Researcher: This site on a bacterial glutathione peroxidase is mostly loop, mixing exposed backbone, greasy side chains and acidic groups. How does a 90-residue minibinder satisfy all three?

The target is: MTQLADFTLPLLDGTPQPFAAYAGRPVLIVNTASKCGLTPQYEGLEALYRRYRDQGLVVLGFPCNQFMGQEPGTAEEIAEFCSLTYDVSFPLFAKLEVNGSGESPLYTWLKSEHPGDIEWNFAKFLIGRDGQVAARFAPDVLPADLVPEVEKQL

The starting binder is: RRITAEELFERFLEELTPEQRERYEPIFERLFRRYERIAERLPPGSKRRRRALFRLYLRFYNENPDLYSEEDFFDAPNLLFQRLDRYYRQ

In silico complex, binder last:
Amino acid sequence: MTQLADFTLPLLDGTPQPFAAYAGRPVLIVNTASKCGLTPQYEGLEALYRRYRDQGLVVLGFPCNQFMGQEPGTAEEIAEFCSLTYDVSFPLFAKLEVNGSGESPLYTWLKSEHPGDIEWNFAKFLIGRDGQVAARFAPDVLPADLVPEVEKQL
Amino acid sequence: RRITAEELFERFLEELTPEQRERYEPIFERLFRRYERIAERLPPGSKRRRRALFRLYLRFYNENPDLYSEEDFFDAPNLLFQRLDRYYRQ
């Protein structure tokens, strides 16, 4: 049975990141964009990460340009934006696709556990400590609204 | 006195270039009026309101696929939506 730890994906700087490094920790997976009306959710995601990182929470951001081209920048531009504008400290990954024939195997797996194409930027999946998908959240669910579900996985 | 939603919308339009305003004001006015109707109908902070506004945001882009630009104009609908969100949270 596939689990989160089975994946390796490149970080924003291209460095391969084995997800085995996150084994045993709850993980929040979010597809992101820099030019979206929901981009201010980065603030809440960072707050959520800082609130729970000492209890094991990891937040992983996956830039994606599939929704109206709202993530057009290079890796360097994305990194600079997230750091300077929202002080993001959780890992960001290289751009990927979340829907369609070129979708990342990570998102194929996530969607096999909770069916349906990704609706928009800032859709969310919560992974339990067992490496299995515990929940999926629509883009309009704010990071602060995730607190009860995150706490169930601590 | 606190500015009205109408004054906030007019200030947004003043930030557009004259060419952008002439071309896009009608679609921004439709977005503003739809936003206003949802905000007047549903309680501030409610999940129903947040979901309705999210669906409005998606509908706006589905109705206007030619708004995509990798340059400056692409951000204008997002800015309007964010300003209205702050305005109607009170």

Modeller: All structures and binding effects here are computed, not measured. The binder's third helix sets R50 and R51 against target acids, and F54, Y57, L58 and Y61 around target W120. A loop passes target M68, and the fourth helix meets target K35 to P40.

Researcher: Would R50L/Y61F/F74D outcompete the starting sequence?

Modeller: No, it is predicted to lose badly, with no reliable placement on the target. Leucine cannot keep R50's salt bridge to target D145, phenylalanine lacks the hydroxyl for Y61's hydrogen bond to target Q70, and aspartate replaces a ring resting on Q70. Any could contribute.

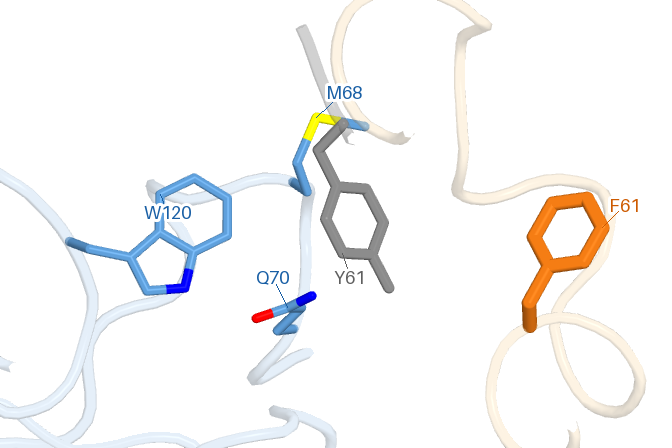
Y61F, overlaid on the earlier pose near target M68, Q70 and W120, with the old side chain gray, the new orange and target residues blue. These views use one predicted model apiece and draw its polar contacts as dashes; the text counts only contacts that most of the models share.

Researcher: Give me a call on R50D alone: keep, cut, or indifferent?

Modeller: Cut; predicted binding collapses, and the pose becomes uncertain. Besides pairing with target D145, R50 lies against L142 and hydrogen-bonds to the D140 backbone. A short, negative side chain probably fails to reach those partners and repels the acids.

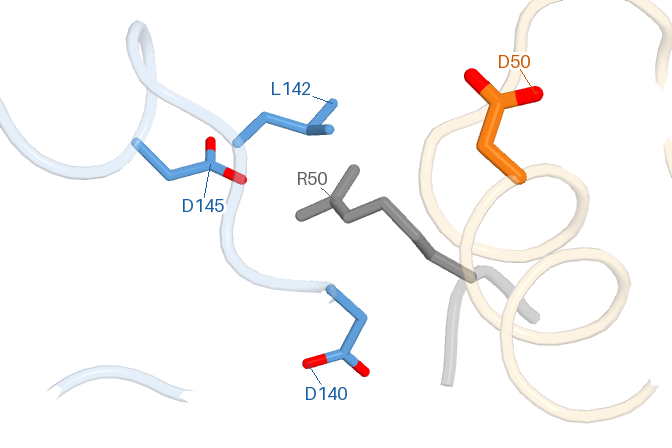
R50D with target D140, L142 and D145.

Researcher: Judge L58N/P65V: does binding drop?

Modeller: Yes, the prediction drops steeply, again without a dependable pose. L58 rests on target W120, while P65 only grazes target M68. Asparagine may cover the indole poorly, or losing proline may alter the loop.

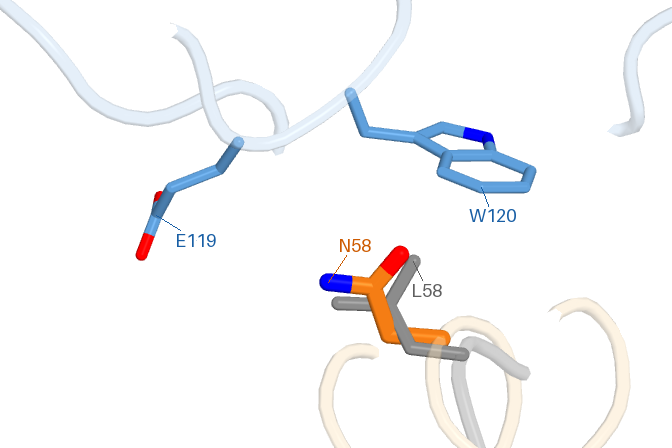
L58N, overlaid on the earlier pose, with target E119 and W120.

Researcher: Explain what Y68S/F74L/P77I does to binding.

Modeller: It leaves predicted binding about unchanged, so the starting sequence stays. Serine keeps Y68's contact with target M68 but loses G69, leucine only brushes the target Q70 that F74 leaned on, and position 77 makes no lasting contact either way. Binder E71 gains a salt bridge to target K35, perhaps compensating.

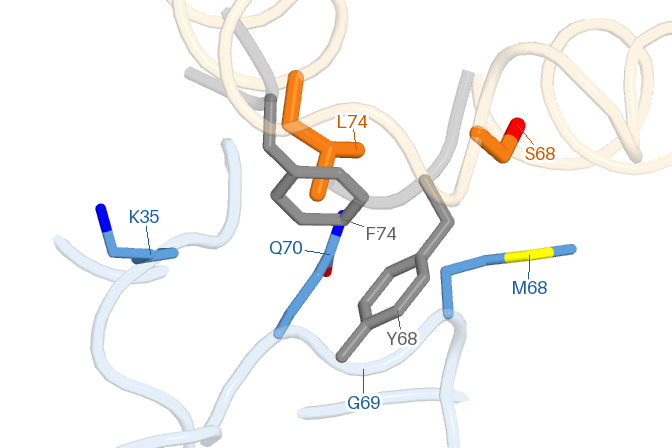
F74L and Y68S with target K35, M68, G69 and Q70.

Researcher: Should I expect P65E/Y68A to boost binding?

Modeller: Yes, a large boost is predicted, and this becomes the parent sequence. Position 65 still skims target M68, and alanine still contacts it while giving up G69. The gains lie elsewhere: binder D75 and N78 settle against target K35, and F81 against target G37. The altered loop may let the fourth helix seat better, though neither substitution can be credited alone.

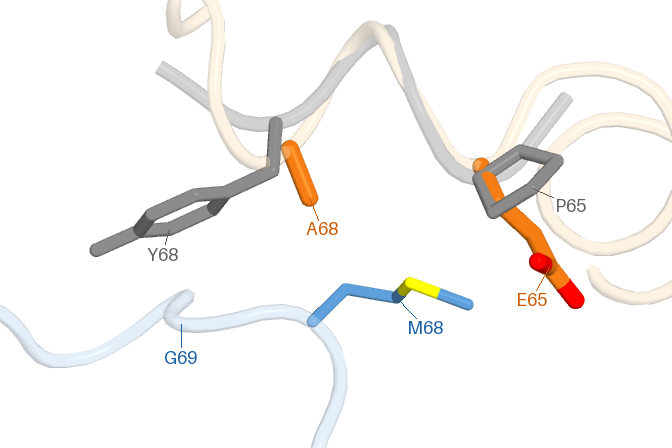
Y68A and P65E with target M68 and G69.

Researcher: What's the binding verdict on Y57W/E65M?

Modeller: Unfavorable: much weaker predicted binding. Y57 lies on target C36, G37 and W120 and hydrogen-bonds to Q70 and the G37 backbone. Tryptophan makes neither bond, lying on target M68 and W120 in a shifted pose, and binder M65 has no stable contact. Tyrosine's shape and hydroxyl plausibly matter, although two residues change.

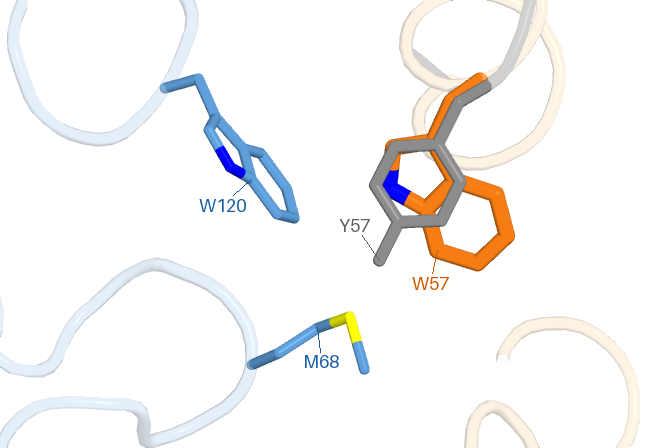
Y57W with target M68 and W120, the old binder overlaid on the new pose.

Researcher: Would L67Y outcompete the parent sequence?

Modeller: No, it is expected to lose by a wide margin. Neither residue holds a target contact, yet binder D75 and N78 stop packing against target K35, and F81 leaves G37. Local contacts don't explain this; the larger ring may reshape the loop.

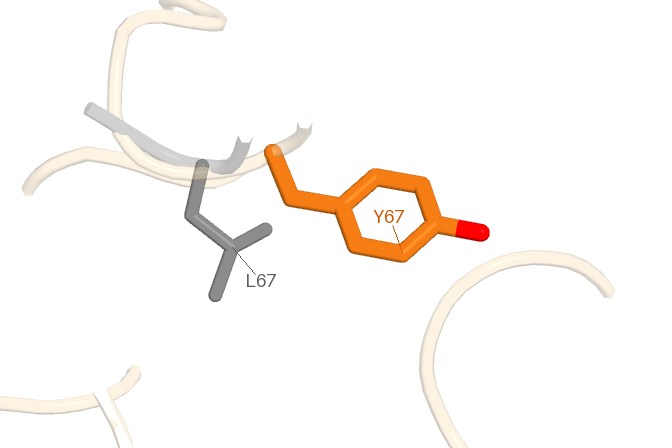
L67Y, with no target residue near enough to draw.

Researcher: Your call on F74N/Q82M?

Modeller: Cut; predicted binding worsens. In the parent sequence, F74 rests on target K35 and P72, whereas asparagine only grazes M68, G69 and Q70. Methionine keeps Q82's contact with target P40 but loses G37 and the hydrogen bond to the C36 backbone. The packing lost with L67Y goes too, suggesting a looser grip on that target loop.

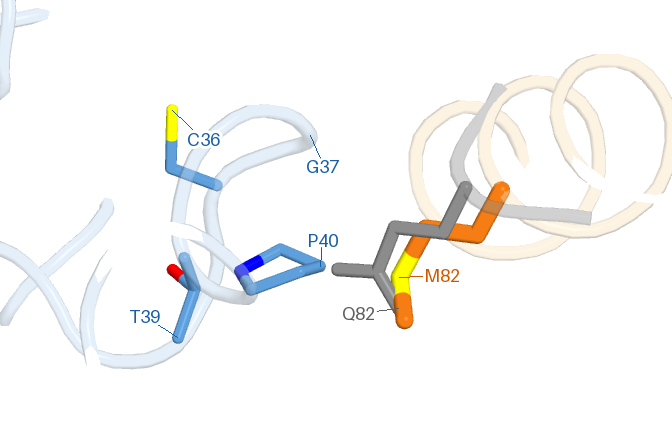
Q82M with target C36, G37, T39 and P40.

Researcher: Judge F54D/Q82V: does binding fall?

Modeller: Yes, sharply in the prediction. F54 spans target L38, W120, P139 and D140; aspartate keeps only L38 and adds a hydrogen bond to Q41. Valine lacks Q82's amide and scarcely reaches target C36 and G37. The pose moves, and the binder's arginines change partners. A small acid probably suits this largely nonpolar patch poorly, but valine may share the blame.

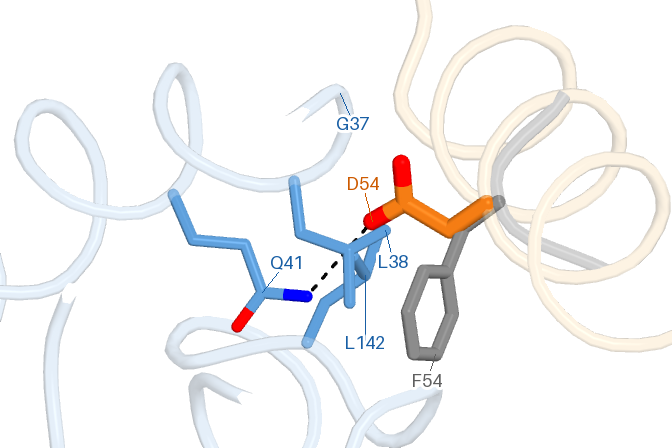
F54D with target G37, L38, Q41 and L142, the old binder overlaid on the new pose.

Researcher: Explain what A68E does.

Modeller: It greatly impairs predicted binding. Glutamate still touches target M68, but the packing of binder D75, N78 and F81 on target K35 and G37 disappears. A charge beside methionine may be unwelcome, or the loop may sit differently.

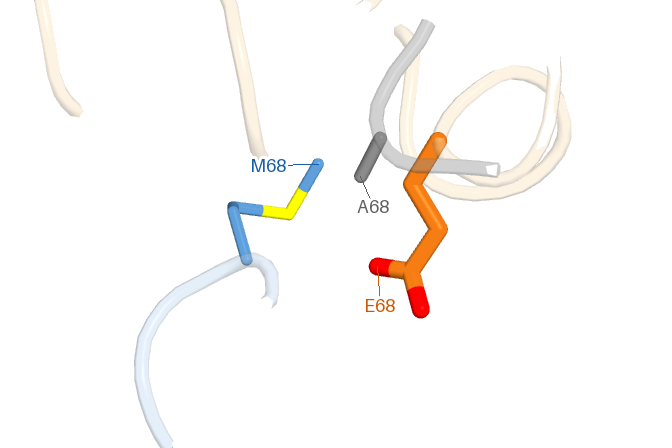
A68E with target M68.

Researcher: Should I expect a boost from L58K/N62E/Y88F?

Modeller: Yes, a gain is predicted, and all three enter the parent sequence. Lysine keeps leucine's contact with target W120 and adds E119. Its carbon chain can cover the ring while its charge approaches the acid, which makes it a plausible but unproven cause. Position 62 still brushes target M68, and position 88 stays off the interface.

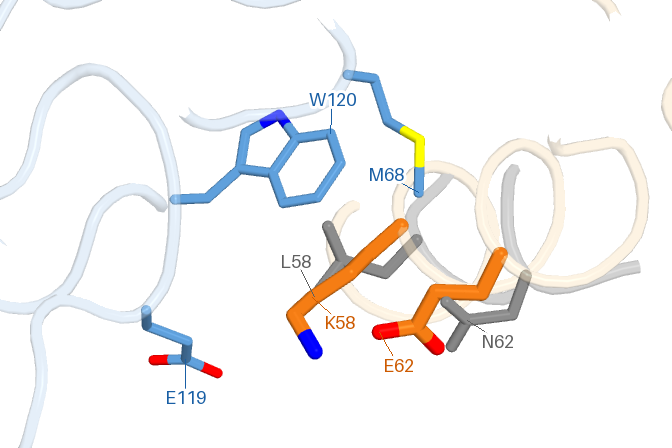
L58K and N62E with target M68, E119 and W120.

Researcher: And the verdict on E62V?

Modeller: Indifferent: no real predicted change, so E62 stays. Both residues merely skim target M68. Binder K58 gains a salt bridge to target E119 while Y61 loses contact with W120. The charge at 62 seems dispensable.

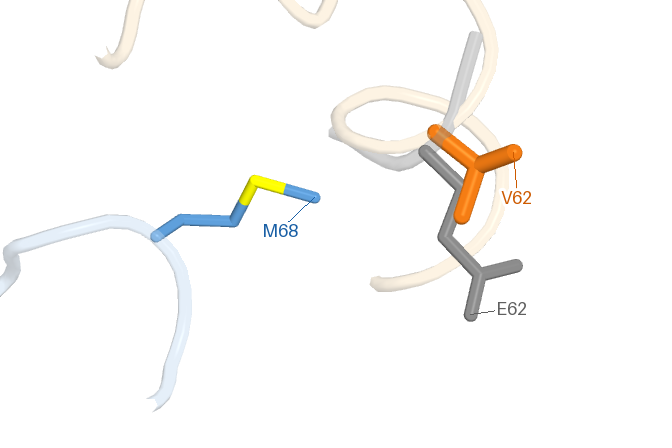
E62V with target M68.

Researcher: Would R50K/N78Y outcompete the parent sequence?

Modeller: No, it is predicted to fare far worse, without a trustworthy pose. Lysine keeps the charge but lacks arginine's reach and broad guanidinium for target D145. N78 hydrogen-bonds to the backbone of target K35 and G37, a close fit that tyrosine could crowd. Either could be responsible.

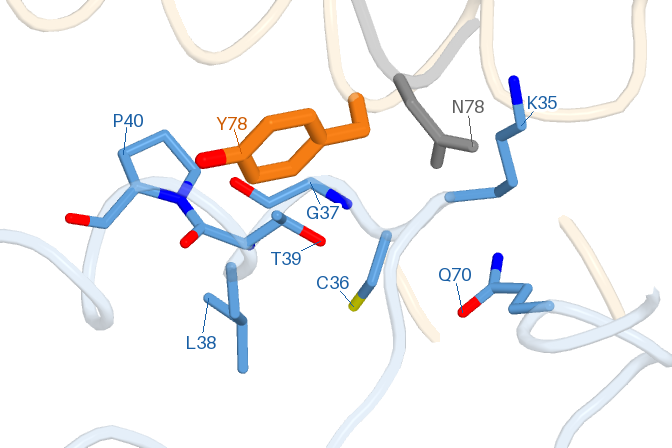
N78Y, overlaid on the earlier pose, with target K35, C36, G37, L38, T39, P40 and Q70.

Researcher: Keep or cut K58L/R59E/A68F?

Modeller: Cut; modelled binding worsens. Leucine retains target W120 but gives up E119, position 59 has no regular partner before or after, and phenylalanine touches target M68 just as alanine does. Binder Y57 also loses its hydrogen bond to target Q70, though Y61 gains one. This fits a preference for lysine at 58 and a small residue at 68, without isolating either.

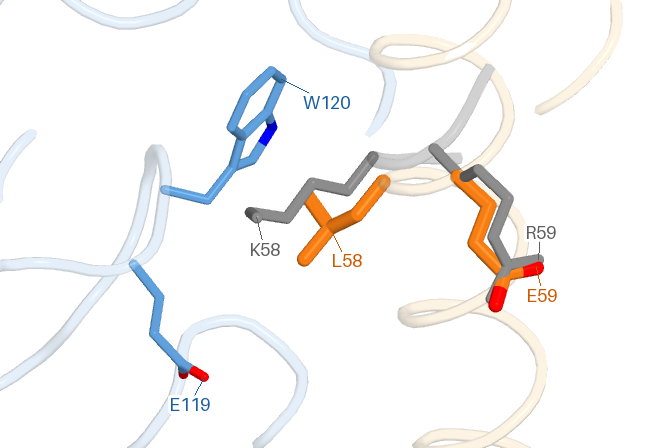
K58L and R59E with target E119 and W120.

Researcher: Judge F81W: does binding drop?

Modeller: No, predicted binding climbs, and the substitution is kept. Both rings lie on target G37, so no new partner explains the gain. Glycine leaves its backbone exposed, and the broader indole may cover it better.

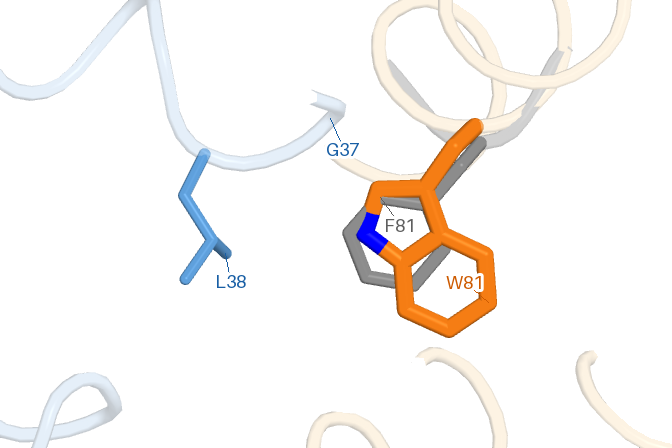
F81W with target G37 and L38.

Researcher: Which candidate is best overall?

Modeller: That one, carrying L58K/N62E/P65E/Y68A/F81W/Y88F. It is predicted to bind far better than the start, with a confidently modelled interface.

Its sequence is: RRITAEELFERFLEELTPEQRERYEPIFERLFRRYERIAERLPPGSKRRRRALFRLYKRFYEENEDLASEEDFFDAPNLLWQRLDRYFRQ

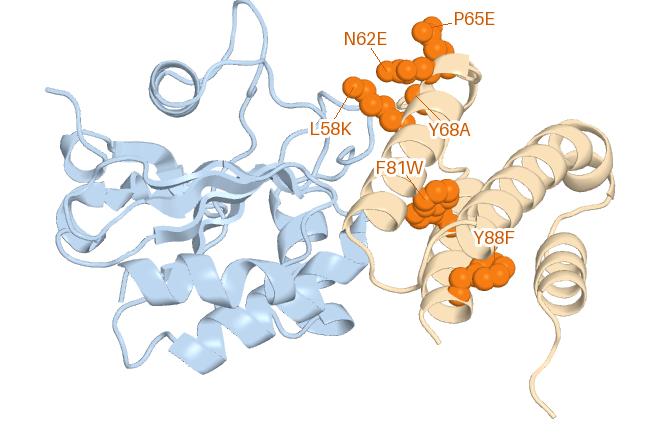
The final complex, target pale blue and binder pale orange, with side chains that differ from the start as orange spheres.

Researcher: So what does this target want from a binder?

Modeller: The predictions favor positive charge facing its acids, with R50 at target D145 and R51 at E119 and D140. Around target W120 they favor the rings of F54, Y57 and Y61, plus the long chain of K58. The target's K35 to G37 backbone suits hydrogen bonds from binder Y57, N78 and Q82, with a broad ring at 81 over the glycine. Alanine at binder 68 suits target M68, while binder 62 accepts glutamate or valine.

The clearest things to avoid are aspartate at binder 50, glutamate at 68 and tyrosine at 67, even though 67 lies off the interface. Combined substitutions also argue, less directly, against replacing F54, Y57, N78 or Q82.